# Mutating a minibinder against a bacterial HPt domain-containing protein

The target is a bacterial HPt domain-containing protein.

Target sequence: MRPSEYRQIIRDHLKSAYLLSDEKIDALLPGFLETLRSHLEDLEHVLNGSDMKAMNRRAGHTIKGALLNLGLKDLAAIALAIEKSCLDRKGRAEHAILVGKLKAEIEKII

Starting binder sequence: SRREESLEILRSKESAARRELARVKAEAAANAGSPEGEALLEKISDLESQIDFLELLIRVVESQ

Predicted complex (target, then binder):
Amino acid sequence: MRPSEYRQIIRDHLKSAYLLSDEKIDALLPGFLETLRSHLEDLEHVLNGSDMKAMNRRAGHTIKGALLNLGLKDLAAIALAIEKSCLDRKGRAEHAILVGKLKAEIEKII
Amino acid sequence: SRREESLEILRSKESAARRELARVKAEAAANAGSPEGEALLEKISDLESQIDFLELLIRVVESQ
């Protein structure tokens, strides 16, 4: 999906759900995107953690919630798949692929 | 006004989320230490995050 399409999805969602003006959305958007970057960084550290299952649940759930708040349902679906990864040996490889995919899409927004 | 309509929606959603949070917290406390109670902790976290988001939006709309 193109970068401009993601930002329009966010804008349309915030207008539709909360009747926010373009001016208020423009004021809020930098903070929302910085929050997404922070959550993505936390998610990227899961496989280096001492309690991968708990860290993955928390980090995956958190970024999923932030994406839903912005109306980014397709990206939230990727976050849900990450959250539900079993994290056995094969599951860790799949987790890394899904996190990389989510990262590539989020970087288009930022 | 659009601003007043936005605040009305936001405050209504926050109020509903706070009522649900109180209900879920009571249920989690009643089931403390069980798998049912622990599953409810995730829902509590979701509701608290929703409330934080709504409060942020309210602050920005009010600051005009």

All structures and binding effects here are computed rather than measured.

## Mutant 1: p.Ser6Ala/p.Glu8Arg/p.Gln64Glu

Within the binder, these mutations decrease predicted affinity. Ala6, in helix 1, lacks the hydroxyl that bonds Ser6 to the backbone of target Tyr18. That loss may outweigh the new salt bridge from binder Glu64 to target Lys24, while position 8 makes no lasting contact. The starting design remains the running best.

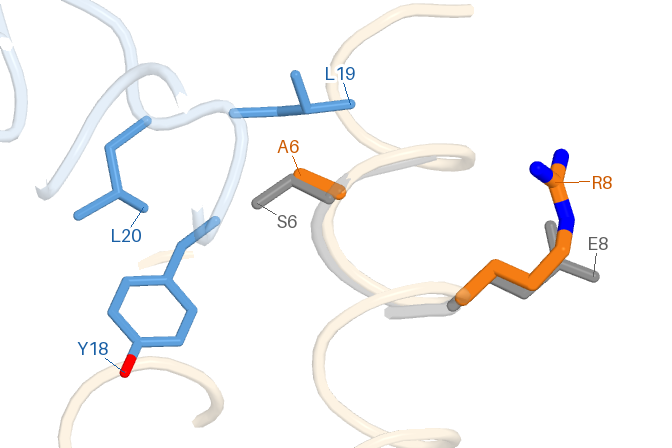
The p.Ser6Ala/p.Glu8Arg mutations with target Tyr18, Leu19 and Leu20, showing old side chains in gray, new ones in orange and target residues in blue. Throughout, dashed lines are the polar contacts of just the one model drawn; the text follows the consensus of the predictions, so the two can differ.

## Mutant 2: p.Glu42Arg/p.Val60Asp/p.Gln64Glu

The computed verdict is stabilizing for binding. Binder Asp60, in helix 2, and Glu64, in the terminal loop, both form salt bridges with target Lys24. Binder Arg42 removes a negative charge near target Glu83, though it places a positive one near target Lys84. Better charge matching plausibly explains the gain, and all three mutations carry forward.

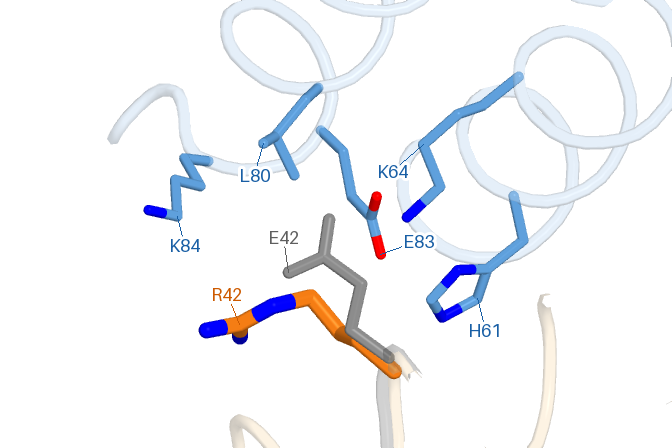
The p.Glu42Arg mutation near target His61, Glu83 and Lys84, with the old binder laid onto the new pose.

## Mutant 3: p.Glu5Arg/p.Lys43Arg/p.Asp60Val

Were the binder to take on these mutations, the expected result would be weaker binding. Binder Val60 rests against target Lys24 and Leu28 but cannot form aspartate's salt bridge. This is the likeliest cause, since binder positions 5 and 43 hardly engage the target.

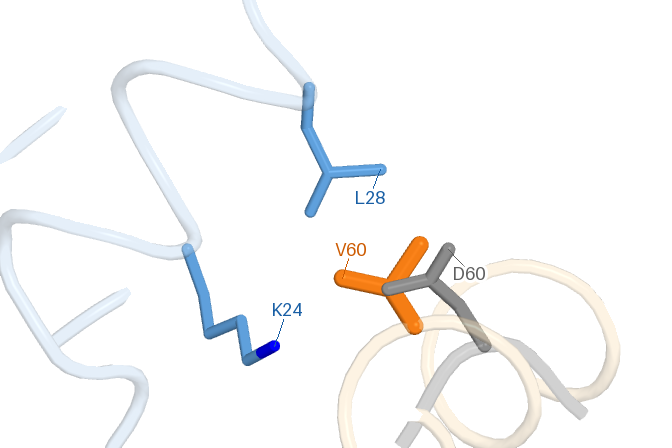
The p.Asp60Val mutation beside target Lys24 and Leu28.

## Mutant 4: p.Ser6Ala/p.Gln50Lys/p.Leu56Phe/p.Asp60Val

This mutant is predicted to be a worse binder. Binder Phe56 reaches target Leu28 as well as Phe32, and position 50 still only grazes target Asn69. The added packing apparently cannot repay two polar losses: the hydrogen bond from binder Ser6 and the salt bridge from Asp60.

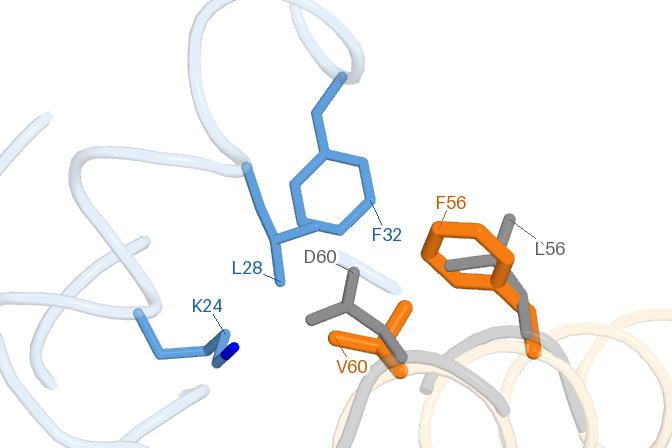
The p.Leu56Phe/p.Asp60Val mutations with target Lys24, Leu28 and Phe32.

## Mutant 5: p.Ser15Ala/p.Ser45Arg/p.Asp60Ser

These changes leave predicted affinity about the same. Binder Arg45 gains a salt bridge to target Glu83, while Ser60 trades the salt bridge with target Lys24 for hydrogen bonds. Binder position 15 lies outside the interface. The effects may cancel, or serine may simply be an adequate partner for lysine. The running best remains mutant 2.

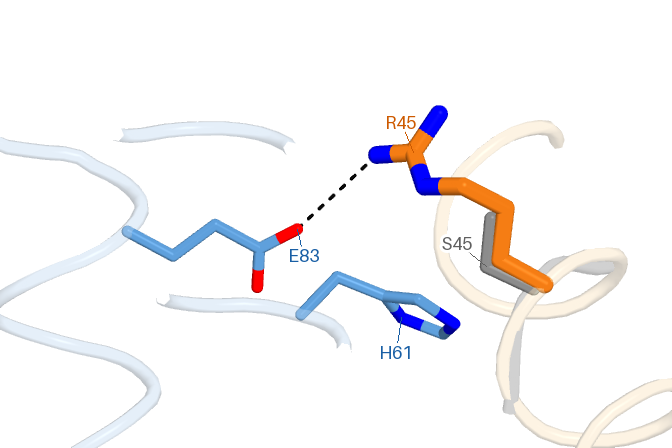
The p.Ser45Arg mutation with target His61 and Glu83.

## Mutant 6: p.Arg2Gln/p.Ser15Ala/p.Ser45His/p.Gln50Lys

The modelled effect on binding is stabilizing. Binder Gln2 stays against target Ser21 and adds a hydrogen bond to the Leu19 backbone. Binder His45, longer than serine, adds one to target His61. Ala15 and Lys50 of the binder make little or no contact. The new bonds may help, although no mutation is tested alone. All four join the running best.

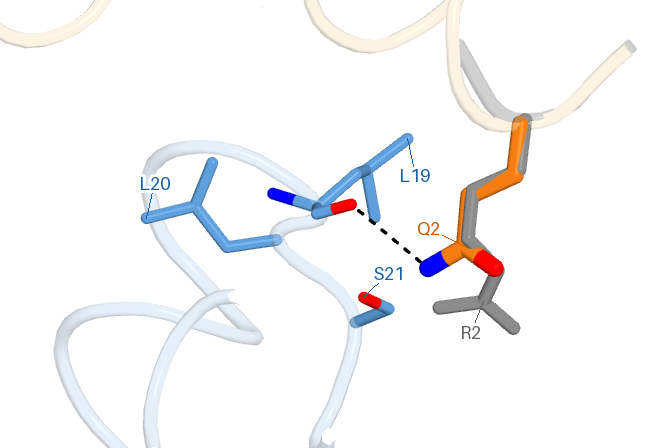
The p.Arg2Gln mutation beside target Leu19, Leu20 and Ser21.

## Mutant 7: p.Lys13His/p.Ala26Arg/p.Glu38Gly

Adopting this set would bring little change in predicted binding. Binder His13 preserves lysine's contact with target Tyr18 and hydrogen-bonds to the Ala17 backbone, apparently a fair exchange. Binder positions 26 and 38 have no stable target partner. The mutations are set aside.

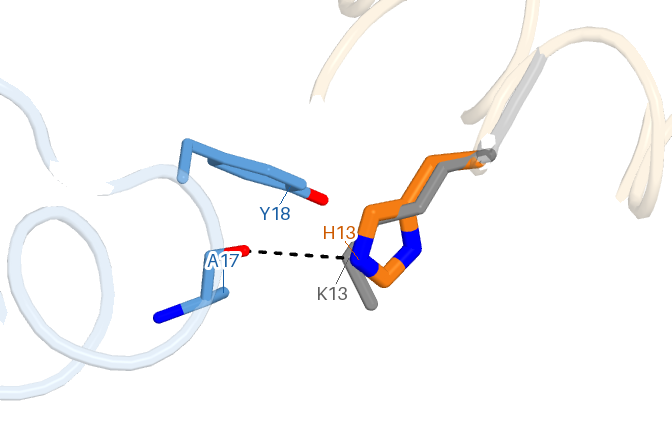
The p.Lys13His mutation with target Ala17 and Tyr18.

## Mutant 8: p.Ile9Ala/p.Leu10Ile/p.Lys13Asn/p.Asp60Ser

This combination is predicted to be roughly neutral. Binder Ala9, Ile10 and Asn13 all touch target Tyr18, and Asn13 bonds to the backbone of target Ala17. Binder Ser60 again substitutes hydrogen bonds for a salt bridge. Keeping the aromatic ring covered and the lysine paired may be enough. The running best is unchanged.

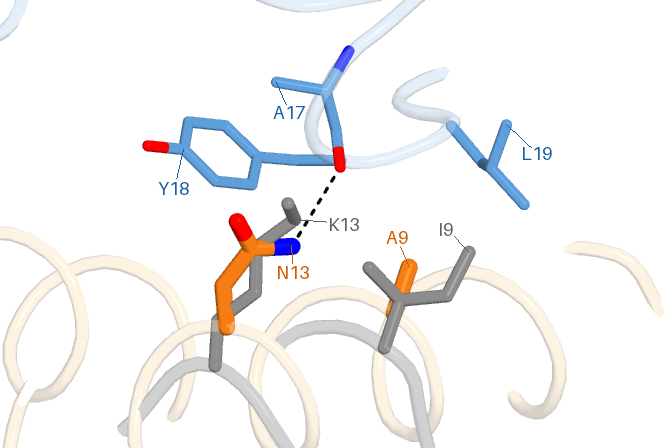
The p.Ile9Ala/p.Lys13Asn mutations with target Ala17, Tyr18 and Leu19.

## Mutant 9: p.Ser6Asp/p.Ile9Tyr/p.Ser49Tyr

These mutations sharply decrease the binder's predicted affinity. Binder Asp6 loses serine's hold on target Tyr18 and Leu19. Bulky Tyr49 gives up the hydrogen bonds to target Asn69, reaching target His39, Thr62 and Ala66 instead. Although binder Tyr9 gains a bond to the backbone of target Ala17, the result suggests that one or both serines are hard to replace.

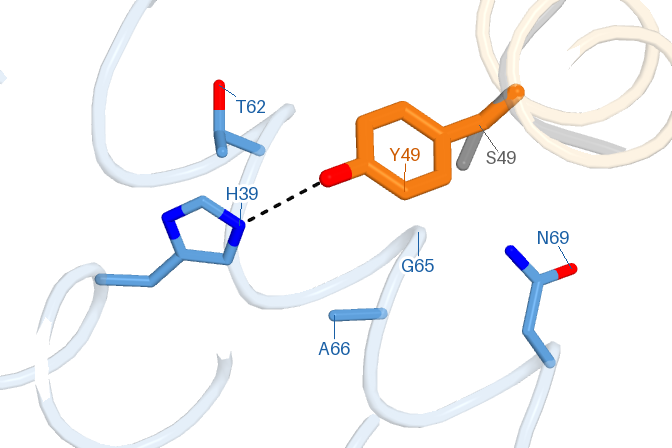
The p.Ser49Tyr mutation among target His39, Thr62, Gly65, Ala66 and Asn69.

## Mutant 10: p.Gln2Pro/p.Lys13Val/p.His45Arg

The computed verdict is destabilizing for binding. Binder Pro2 loses contact with target Leu19 and Ser21, and the short Val13 scarcely reaches target Tyr18. Binder Arg45 forms a salt bridge with target Glu83, which seems insufficient to offset the looser grip of helix 1.

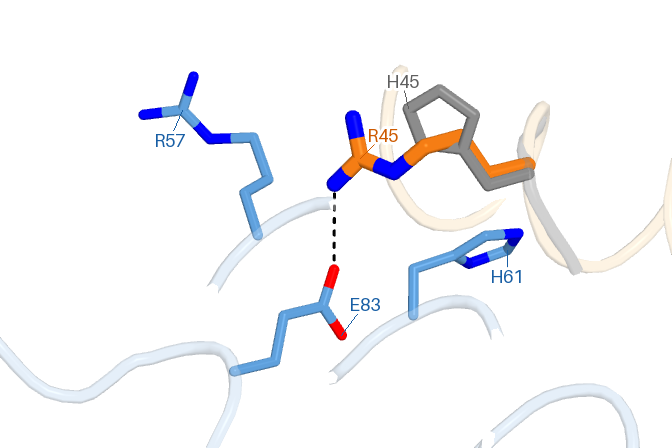
The p.His45Arg mutation with target Arg57, His61 and Glu83.

## Mutant 11: p.Arg42Val/p.Leu54Tyr/p.Glu64Gly

Were the binder to carry these mutations, a large loss of binding would be expected. Binder Val42 touches target His61 instead of Glu83, and Gly64 replaces a salt bridge to target Lys24 with a backbone hydrogen bond. Binder Tyr54 still meets target Tyr18, though its larger ring may fit poorly. Any of the three could contribute.

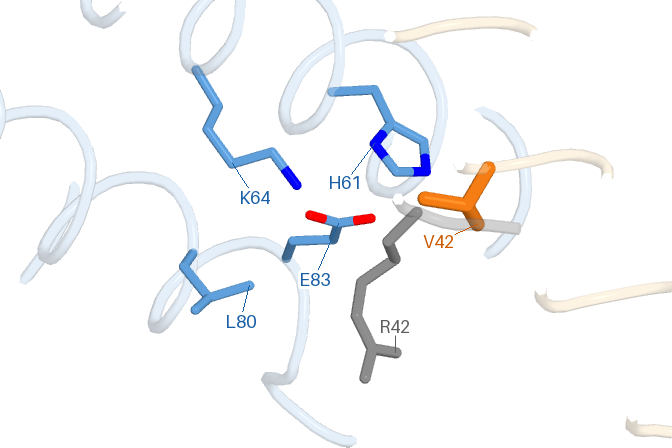
The p.Arg42Val mutation with target His61, Lys64, Leu80 and Glu83.

## Mutant 12: p.Gln2Ser/p.Leu10Ile/p.Asp46Val/p.Val61Gln

This mutant is predicted to bind about as well as the running best, which stays in place. Binder Val46 exchanges a salt bridge with target Lys64 for hydrophobic contact with Leu68, perhaps an even trade. Binder positions 10 and 61 keep their partners. Ser2 loses the contacts of binder Gln2, suggesting that they are dispensable here.

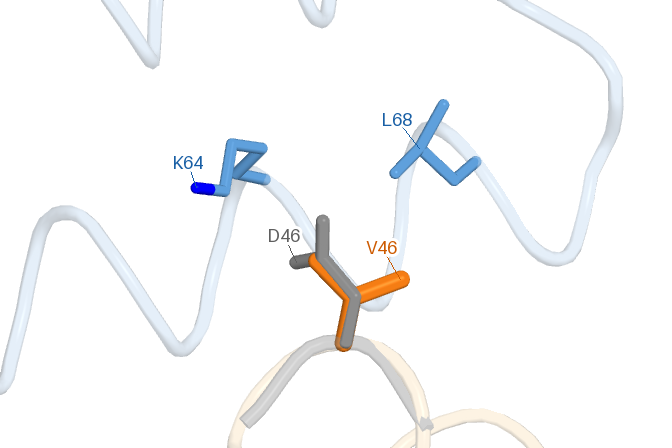
The p.Asp46Val mutation with target Lys64 and Leu68.

## Mutant 13: p.Arg3Pro/p.His45Ser/p.Leu54Ile/p.Leu56Phe

These changes scarcely alter predicted affinity and are not kept. Binder Ser45 loses the hydrogen bond to target His61, while Phe56 adds possibly compensating contact with target Leu28. Binder Ile54 meets target Tyr18 as leucine does, and position 3 stays out of the interface.

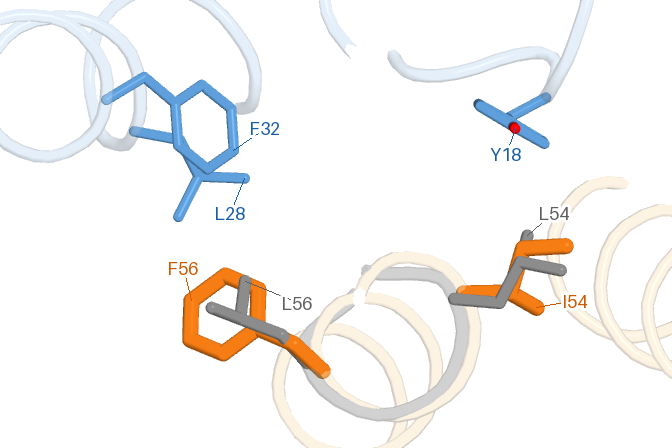
The p.Leu54Ile/p.Leu56Phe mutations with target Tyr18, Leu28 and Phe32.

## Mutant 14: p.Leu41Pro/p.Ser49Thr/p.Lys50Arg/p.Leu57Val

The modelled effect on binding is strongly destabilizing. Binder Thr49 loses the hydrogen bonds to target Asn69, and the shorter Val57 retains target Leu20 but loses Tyr18. Binder Pro41 makes no lasting contact, yet proline may distort helix 2. New polar links, from binder Arg50 to target Tyr18 and binder Arg42 to target Glu83, do not rescue the mutant.

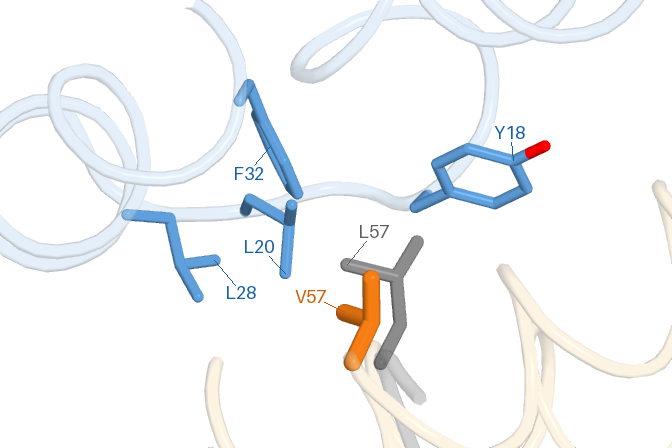
The p.Leu57Val mutation with target Tyr18, Leu20, Leu28 and Phe32.

## Mutant 15: p.His45Ser/p.Leu54Tyr/p.Leu57Trp

Taking on this set would greatly weaken predicted binding. No reliable bound structure emerges, so the new contacts are unknown. Binder Ser45 is tolerated in mutant 13, which casts suspicion on the aromatics: they may overfill the space where two binder leucines lie against target Tyr18.

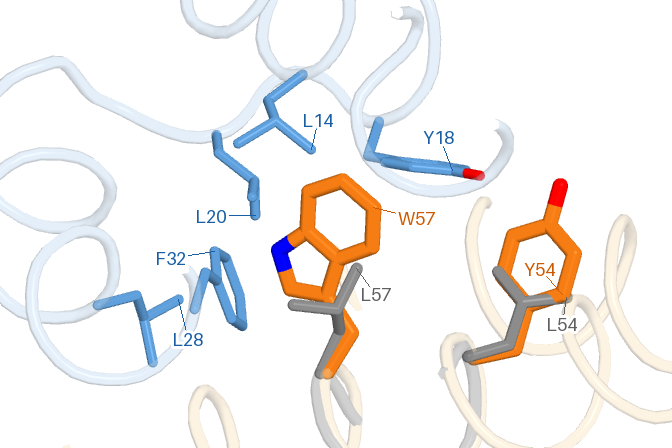
The p.Leu54Tyr/p.Leu57Trp mutations laid onto the earlier design's pose, with target Leu14, Tyr18, Leu20, Leu28 and Phe32.

## Mutant 16: p.Leu10Phe/p.Lys13Phe/p.Val61Gln

This mutant is predicted to be a far worse binder. Binder Phe10 contacts target Leu20 instead of Tyr18, while binder Phe13 and Gln61 only brush the surface. Binder Gln2 and Ser6 also lose their bonds to the target backbone, suggesting that the two rings displace helix 1.

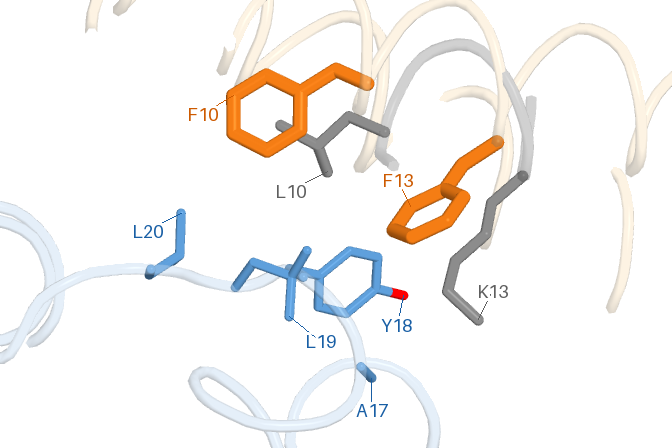
The p.Leu10Phe/p.Lys13Phe mutations with target Ala17, Tyr18, Leu19 and Leu20.

## The final design and what the target favors

The overall best is mutant 6, which carries p.Arg2Gln/p.Ser15Ala/p.Glu42Arg/p.Ser45His/p.Gln50Lys/p.Val60Asp/p.Gln64Glu and is predicted to bind far better than the starting design.

Final binder sequence: SQREESLEILRSKEAAARRELARVKAEAAANAGSPEGEALLRKIHDLESKIDFLELLIRDVESE

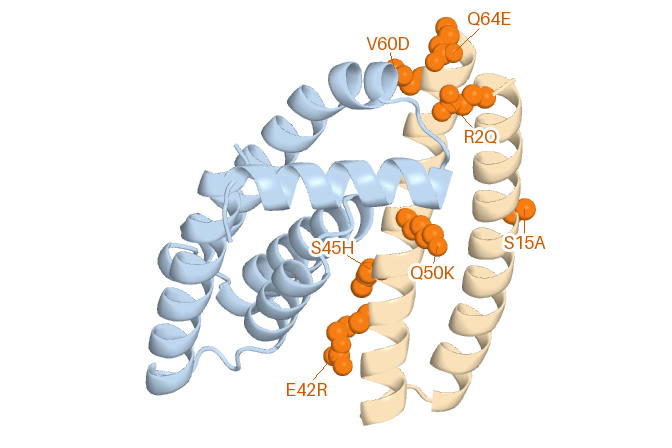
The final complex, with the target pale blue, the binder pale orange and side chains that differ from the start as orange spheres.

Because mutations come in groups, preferences at single positions are inferences. The predictions favor a hydrophobic center, with medium-sized aliphatic side chains at binder positions 10, 54 and 57 around target Tyr18. Binder Phe53, never varied, contacts target Leu14, Tyr18, Phe32 and Asn69, and either leucine or phenylalanine at binder position 56 covers target Phe32.

Around this center, they favor polar partners: binder Ser6 for the target backbone at Tyr18, Ser49 for target Asn69, and lysine, histidine or asparagine at position 13. Acidic residues at binder positions 60 and 64 suit target Lys24, with serine tolerated at 60. Binder Arg42, His45 and Gln2 accompany gains, although the latter two appear replaceable.

The predictions argue against valine at binder position 60, replacing Ser6 or Ser49, shortening Leu57, placing proline within helix 2, and crowding target Tyr18 with aromatics at binder positions 10, 13, 54 or 57.